Side-chain substitutions in a nanobody against a CopG family protein

The target is a CopG family ribbon-helix-helix protein from a Chloroflexota bacterium: MHGVQETAMSKRKVSIGIGDVALRRLDELGRESGESRSAAAARLVEEGLRMARHPGIVFRDGATGRRPALADGPQVWVLAEIFREMPLDNTEAIERAADYTAALMELTREQLSEAINYYLDYRDEIDEWIRRNDEAAEQAYAEWVRKQELARA

The starting binder is a 124-residue nanobody (VHH): EVQLVESGGGVVQPGRSLRLSCAASGFTFSRFWMHWVRQAPGKGLEWIGSIGKQGSTNYNPSLKSLVTISRDDSTNTLYLQMNSLRAEDTAIYYCARIILFLIDGGFYRFDYSWGKGTLVTVSS

Co-folded model of the target and the binder:
């Protein structure tokens, strides 16, 4: 972990002072998540900076990993996938896509805008997750449908 | 605006074959699972089958080998081929887009978009 230089955009080391209580809580969090102190601190800093820029967004743990979500709503990638699959070739089309997505997911337009603004800032990251999730869904769908039919038979 | 328009229904004799079409617009057709569903007079909805984004198909076991679902993403068209039609196949046939996501190991259904349907009457 320490001393490993990642690609051309390597991480930079910094020294910071934190209080004893915060340090203990950081170590407890790292033990719960299986992260080193350094990894947990780096993640919390990144998430905190993202949430400061996007105050309606939180990070939640799920079965497939930790992902950004609306504080009072679904994961950002779900909203992004619905929205981006609609026609978006002019302002009227964009507004219709936003209205449709917000209505479908029982959100206000303000909540939806919070998610889309986050998506636009982290588009490559979220698009890559959507792509991988679609592949997993294709592989799993036939079995899920089969179980539904067998339960009804 | 999402639109699904079924066509190809009509009166057919028992034992004949029929191909239904569904023209889709208002969404990126190739990126969605598509479904056929039918409703016989006085009965509930019956799922016929689905076709995935990469062309994989799944069928209601009770209708296996009687139906074939295909899609043409270049023309935004979904097809249902039905063979050896029987009087009990008389129904309104609908194509549907079902918005379905795999989220943390579970499938969640968020929407159904339906056409107006096309009537198939199988009559001797």
């Amino acid at each position: 972990m320490h001393g490993v230089q990642e690609t051309a955009m390597s991480k930079r080391k910094v020294s910071i002072g934190i209080g004893d209580v915060a340090l203990r809580r950081l170590d407890e969090l790292g033990r719960e998540s299986g992260e080193s102190r350094s990894a947990a601190a780096a993640r919390l800093v990144e998430e905190g900076l993202r949430m400061a820029r996007h105050p309606g967004i939180v990070f939640r743990d799920g079965a497939t990993g930790r992902r950004p979500a609306l504080a009072d709503g679904p994961q950002v990638w779900v909203l992004a996938e619905i929205f981006r699959e609609m026609p978006l070739d002019n302002t009227e089309a964009i507004e219709r896509a936003a209205d449709y997505t917000a209505a479908l997911m029982e959100l206000t337009r303000e909540q939806l805008s919070e998610a889309i603004n986050y998506y636009l800032d982290y588009r490559d990251e979220i698009d890559e997750w959507i792509r991988r999730n679609d592949e997993a869904a294709e592989q799993a769908y036939a079995e899920w449908v089969r179980k539904q039919e067998l339960a009804r038979a | 605006e999402v639109q699904l328009v079924e066509s190809g229904g009509g009166v057919v004799q028992p034992g004949r074959s029929l191909r239904l079409s569904c023209a889709a617009s208002g969404f990126t057709f190739s990126r969605f699972w598509m479904h056929w569903v039918r409703q016989a007079p006085g009965k509930g909805l019956e799922w016929i089958g689905s076709i995935g984004k990469q062309g994989s198909t799944n069928y209601n076991p009770s209708l296996k080998s009687l139906v074939t679902i295909s899609r043409d993403d270049s023309t935004n068209t979904l097809y249902l081929q039905m063979n050896s039609l029987r009087a009990e196949d008389t129904a309104i046939y609908y194509c549907a887009r079902i918005i379905l996501f795999l989220i943390d190991g579970g499938f969640y259904r968020f929407d159904y978009s339906w056409g107006k349907g096309t009537l198939v009457t199988v009559s001797s």

The site comprises helical target surfaces around Trp77 to Glu85, Tyr100 to Met105 and Asn133 to Val145, plus loop residues Gly62 to Thr64 and Gln75. Every complex here is modelled, and every binding outcome is predicted rather than measured.

Numbering is sequential along each chain and follows no antibody scheme. All substitutions are in the binder, and each variant is made from and compared with the parent, the best design so far.

1. Problem: Trp33 in CDR1 rests against target Glu138 and Tyr141. Does p.Trp33Tyr help or hurt? Solution: It is predicted to hurt. The variant has no reliable modelled pose, so its contacts are unknown; the smaller ring may cover this helix less well.

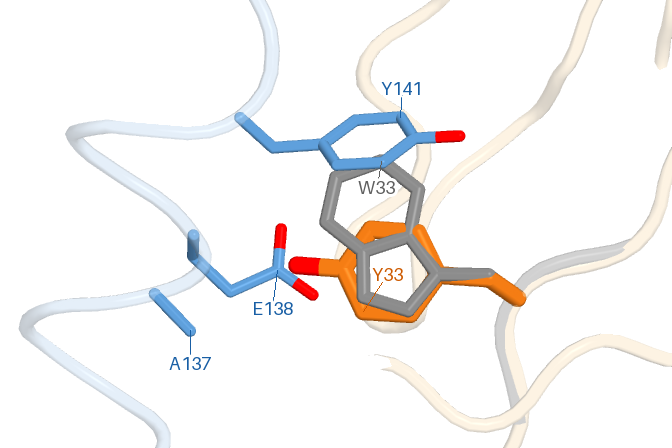
Substitution p.Trp33Tyr is overlaid on the parent's pose, with the old side chain gray, the new one orange, and target Ala137, Glu138 and Tyr141 blue. Only one of the repeated predictions is pictured each time, with dashes for its possible hydrogen bonds; the discussion ignores those that don't recur across predictions.

2. Problem: The parent keeps Trp33 against target Glu138 and Tyr141. Could you say whether p.Trp33Val is favourable for binding? Solution: No, it is predicted to be unfavourable. The binder's placement is again uncertain. Valine is hydrophobic, but probably too short to replace the broad indole ring.

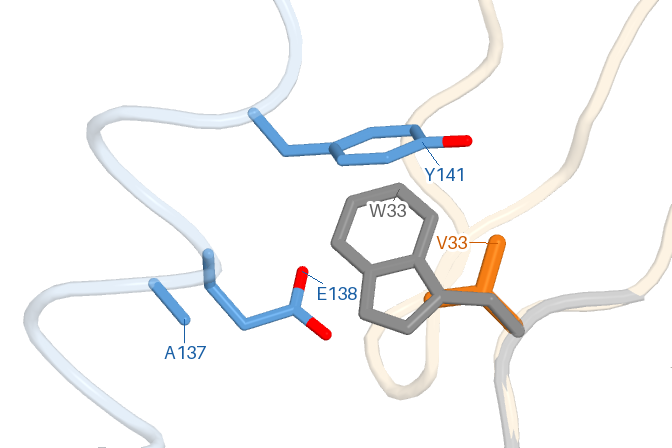
Substitution p.Trp33Val is overlaid on the parent's pose beside target Ala137, Glu138 and Tyr141.

3. Problem: Arg109 in CDR3 only grazes target Trp144. What is the expected effect of p.Arg109Phe? Solution: It is expected to enhance binding, and this variant becomes the parent. Phe109 makes no persistent target contact in this model, so the contacts do not explain the gain.

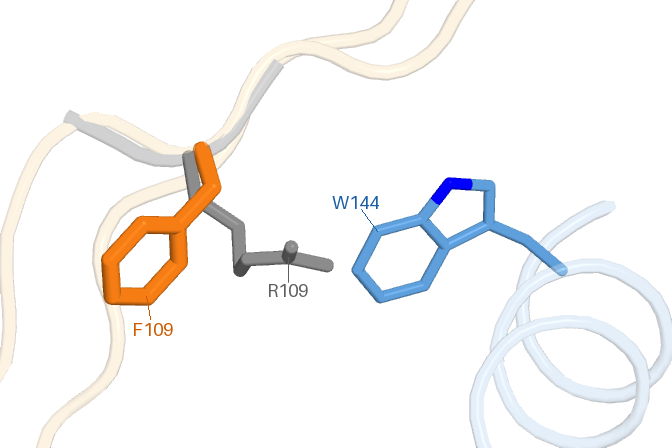
Substitution p.Arg109Phe is shown with target Trp144.

4. Problem: Leu100 in CDR3 lies against target Tyr141 and Trp144. Does p.Leu100Met help or hurt? Solution: It is predicted to help greatly, and is carried forward. Met100 touches only Tyr141, and binder Ile99 loses contact with target Tyr100. An unbranched, flexible chain may fit more comfortably, though the contacts alone cannot account for the improvement.

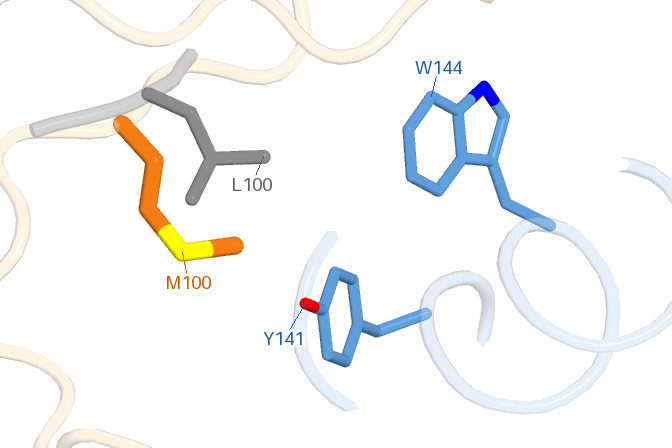
Substitution p.Leu100Met is shown with target Tyr141 and Trp144.

5. Problem: Asp104 in CDR3 sits against target Gly62 and Ala63, hydrogen bonding to the Ala63 and Thr64 backbone and the Thr64 and Gln75 side chains. Is p.Asp104Ser favourable? Solution: No, the prediction is strongly unfavourable. Ser104 merely brushes Ala63. A short hydroxyl side chain probably cannot sustain the network that a carboxylate holds.

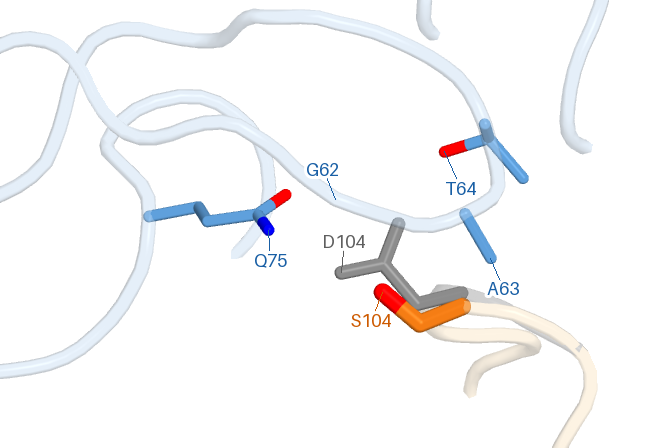
Substitution p.Asp104Ser is shown with target Gly62, Ala63, Thr64 and Gln75.

6. Problem: Lys53 in CDR2 forms salt bridges with target Glu81 and Asp134, and its backbone hydrogen bonds to Glu138. What effect is expected from p.Lys53Tyr? Solution: It is expected to diminish binding sharply. No dependable pose emerges, but a likely cause is the loss of positive charge between acidic target residues.

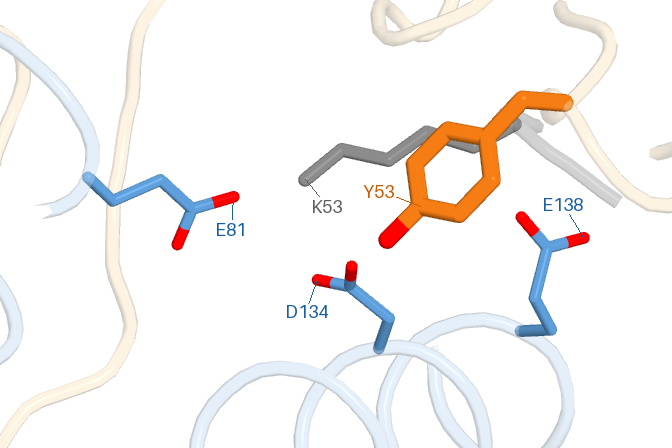
Substitution p.Lys53Tyr is overlaid on the parent's pose beside target Glu81, Asp134 and Glu138.

7. Problem: Gln54 in CDR2 leans on target Glu135 and Glu138, and its backbone hydrogen bonds to Glu138. Does p.Gln54Lys help or hurt? Solution: Neither; predicted binding is about the same, and the parent stays. Lys54 keeps the backbone bond and packing with Glu138 but leaves Glu135. It forms no salt bridge, which may be why the added charge brings no benefit.

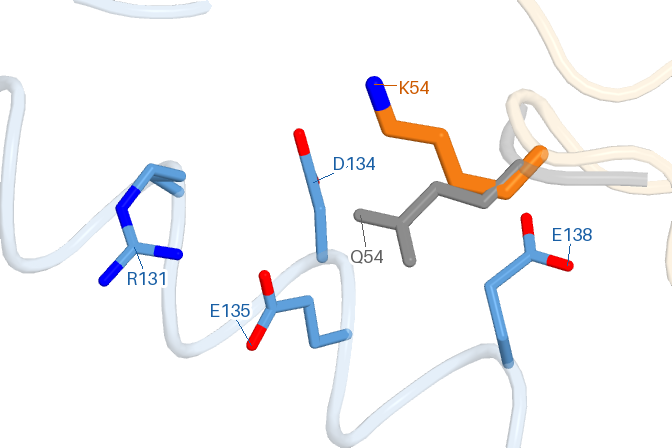
Substitution p.Gln54Lys is shown with target Arg131, Asp134, Glu135 and Glu138.

8. Problem: Binder Asp104 hydrogen bonds to target Ala63, Thor64 and Gln75. Would p.Asp104Gly be a favourable change? Solution: No, it is computed to be highly unfavourable. Gly104 has no lasting contact with the target. As with serine, the missing carboxylate seems responsible, and glycine may also loosen CDR3.

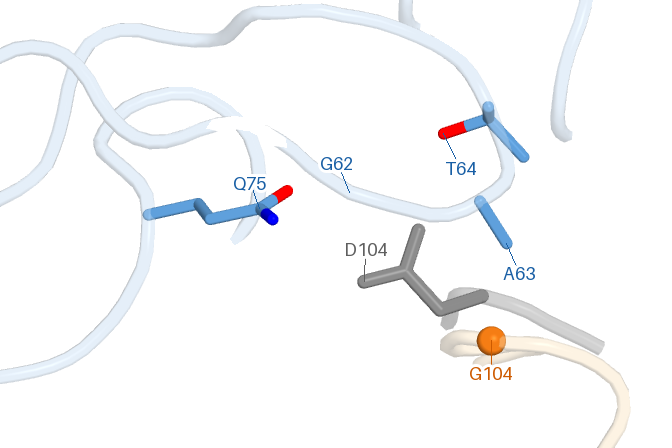
Substitution p.Asp104Gly is shown with target Gly62, Ala63, Thr64 and Gln75.

9. Problem: In the current parent, Trp33 covers target Ala137, Glu138 and Tyr141. What is the expected effect of p.Trp33Leu? Solution: It is expected to diminish binding greatly. Leu33 only skims Glu138, and binder Gln54 loses its hold on Glu135 and Glu138. New hydrogen bonds from binder Thr28 to the target Glu85 backbone, and binder His35 to Tyr141, apparently cannot replace the indole's broad packing.

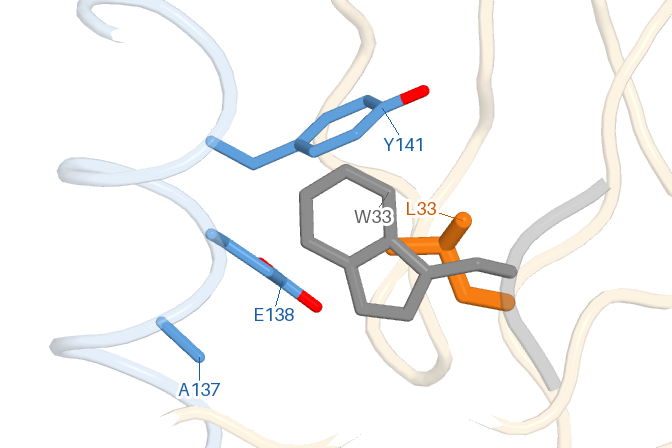
Substitution p.Trp33Leu is shown with target Ala137, Glu138 and Tyr141.

10. Problem: Phe110 in CDR3 presses against target Leu104 and Met105. Does p.Phe110Val help or hurt? Solution: It is predicted to hurt badly. Val110 still touches those residues, but hydrogen bonds from binder Asp104 to target Gln75 and binder Asp111 to target Tyr100 disappear, as does binder Gln54's contact with target Glu135. The smaller side chain may shift the surrounding interface.

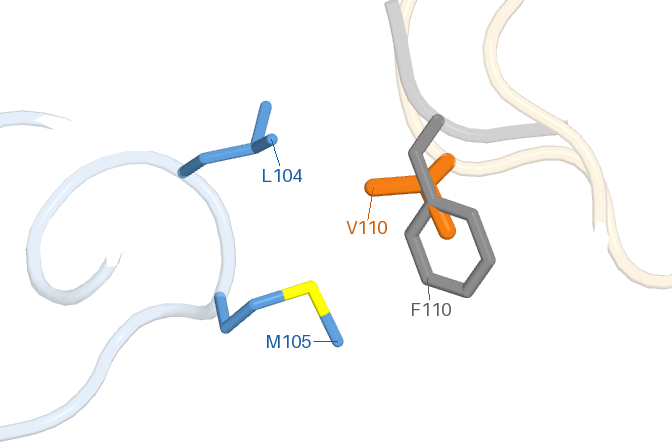
Substitution p.Phe110Val is shown with target Leu104 and Met105.

11. Problem: Gly52 in CDR2 hardly meets target Glu138. Could you say whether p.Gly52Tyr is favourable? Solution: No, it is predicted to be very unfavourable. Tyr52 packs against Glu138 and hydrogen bonds to its backbone, but neighbouring Lys53 loses its packing with target Asp134 and its backbone bond to Glu138. The ring seems to gain contacts by displacing more useful ones.

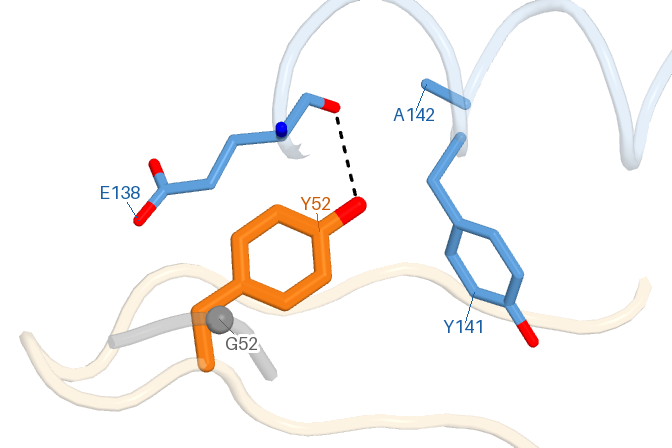
Substitution p.Gly52Tyr is shown with target Glu138, Tyr141 and Ala142.

12. Problem: Binder Gln54 lies along target Glu135 and Glu138. In short, what should p.Gln54Ser do to binding? Solution: It is expected to diminish it. Ser54 keeps the backbone bond to Glu138 and adds a side-chain hydrogen bond, but the packing goes, as does binder Ser56's backbone bond to Glu138. Since lysine is tolerated, side-chain length may be what matters.

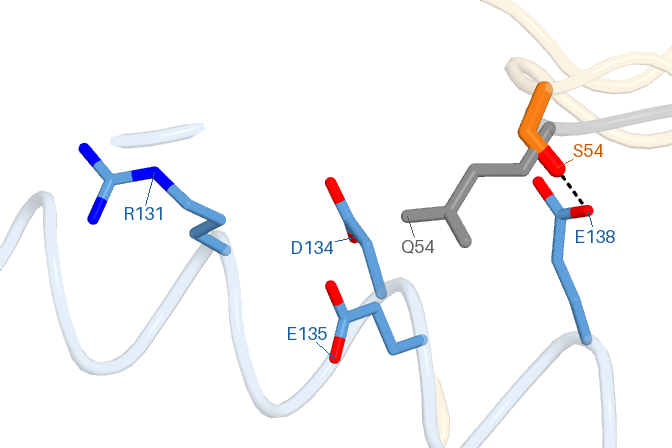
Substitution p.Gln54Ser is shown with target Arg131, Asp134, Glu135 and Glu138.

13. Problem: Asn58 in CDR2 touches target Tyr141 and Ala142 and hydrogen bonds to the Ala142 backbone. Does p.Asn58Ser help or hurt? Solution: It is predicted to help, and the variant becomes the parent. Ser58 preserves those contacts, while binder Ser56 gains a hydrogen bond to the target Glu138 backbone and binder Phe109 reaches Tyr141. The smaller residue may let the binder settle closer to this helix.

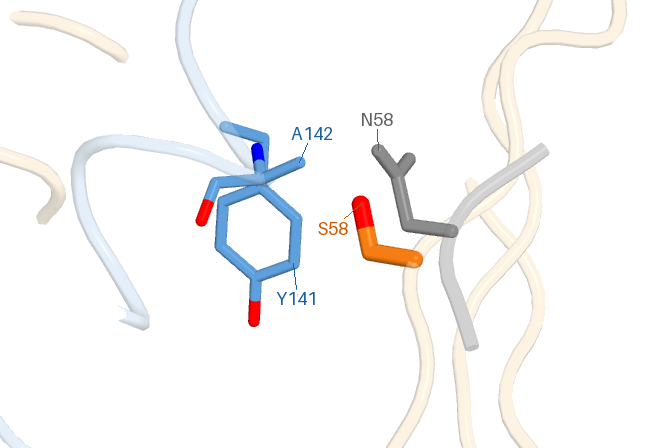
Substitution p.Asn58Ser is shown with target Tyr141 and Ala142.

14. Problem: Phe107 in CDR3 nestles among target Ala137, Ala140, Tyr141 and Trp144. Is p.Phe107Met a favourable change? Solution: No, the prediction is unfavourable. Met107 misses Ala137, and binder Ser58 loses its contacts with target Ala142, although others form elsewhere. A flat ring probably fills this alanine and aromatic surface better than a slender chain.

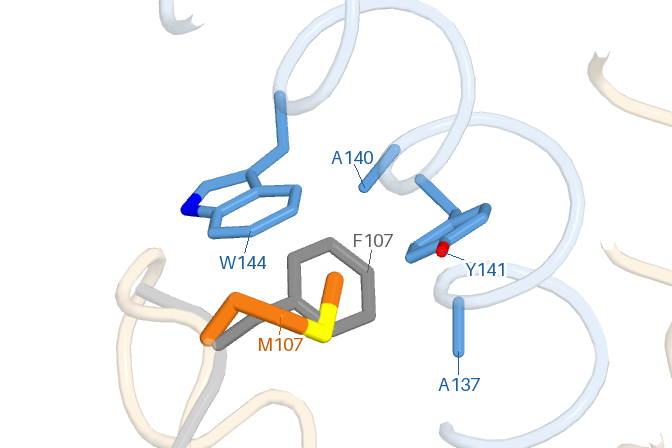
Substitution p.Phe107Met is shown with target Ala137, Ala140, Tyr141 and Trp144.

15. Problem: Phe101 in CDR3 fits against target Trp77, Val78, Glu81 and Ile82. What is the expected effect of p.Phe101Trp? Solution: It is expected to diminish binding severely. Trp101 reaches target Met105 and hydrogen bonds to Glu81, but binder Phe110 loses contact with target Leu104 and Met105. The larger ring appears to crowd out its neighbour.

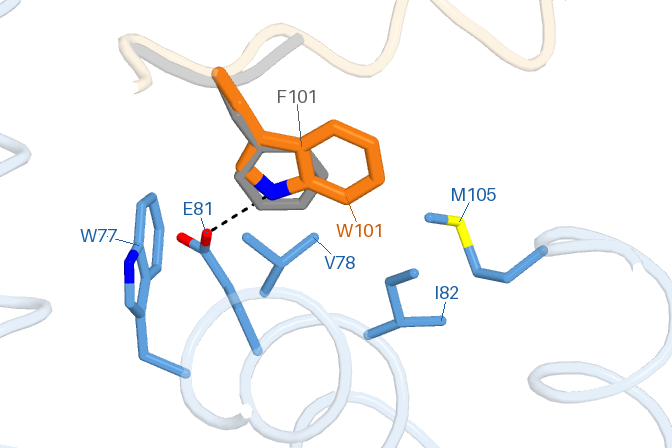
Substitution p.Phe101Trp is shown with target Trp77, Val78, Glu81, Ile82 and Met105.

16. Problem: Binder Phe110 spans target Leu104 and Met105. Does p.Phe110Ile help or hurt? Solution: It is predicted to hurt. Ile110 retains Leu104 but loses Met105. Together with the valine result, this suggests that smaller, beta-branched side chains are poor stand-ins for the ring.

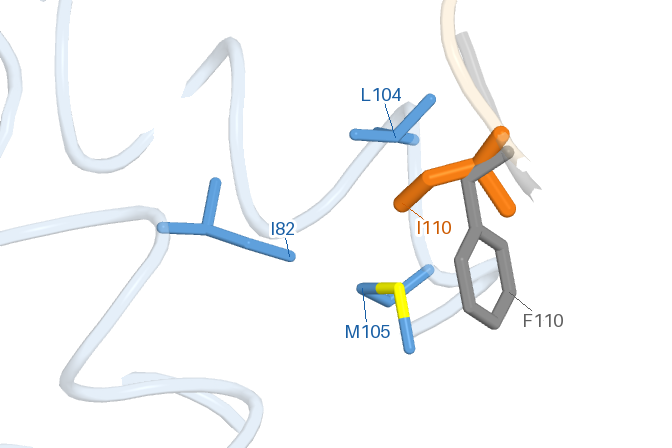
Substitution p.Phe110Ile is shown with target Ile82, Leu104 and Met105.

17. Problem: Ile103 in CDR3 rests on target Trp77 and Val78. Would p.Ile103Ser be favourable? Solution: No, it is predicted to be strongly unfavourable. The modelled placement is too uncertain to read, but a small polar residue would presumably leave this hydrophobic patch uncovered.

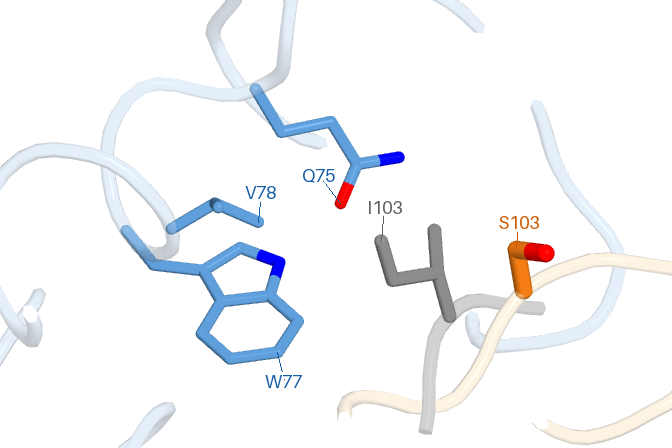
Substitution p.Ile103Ser is overlaid on the parent's pose beside target Gln75, Trp77 and Val78.

The best design overall is variant 13, carrying p.Asn58Ser + p.Leu100Met + p.Arg109Phe. It is predicted to bind far better than the start, and its interface is modelled with confidence.

Its sequence is: EVQLVESGGGVVQPGRSLRLSCAASGFTFSRFWMHWVRQAPGKGLEWIGSIGKQGSTSYNPSLKSLVTISRDDSTNTLYLQMNSLRAEDTAIYYCARIIMFLIDGGFYFFDYSWGKGTLVTVSS

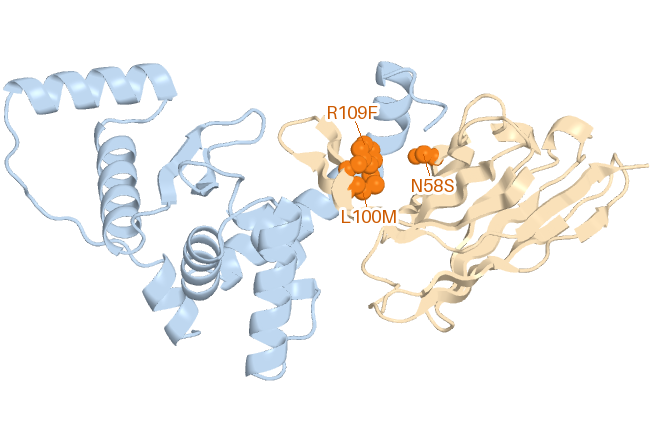
The final complex shows the target in pale blue and the binder in pale orange, with the side chains of p.Asn58Ser + p.Leu100Met + p.Arg109Phe as orange spheres.

Against this target, the predictions favour a hydrophobic CDR3 with closely matched shapes. Binder Phe101 and Ile103 cover target Trp77 and Val78, and binder Phe110 covers target Leu104 and Met105. Along the target helix bearing Tyr141, they favour broad rings at binder Trp33 and Phe107, flexible methionine at 100, small serine at 58, and phenylalanine over arginine at 109.

The favoured polar anchors are binder Asp104, whose carboxylate holds the target loop around Thr64, and binder Lys53, whose charge pairs with target Glu81 and Asp134. Binder position 54 accepts a long side chain, either glutamine or lysine.

The predictions argue against removing these anchors, shrinking the aromatic residues, putting a small polar residue at binder position 103, or adding bulk at 52 or 101. A new contact is best judged alongside what its neighbours lose.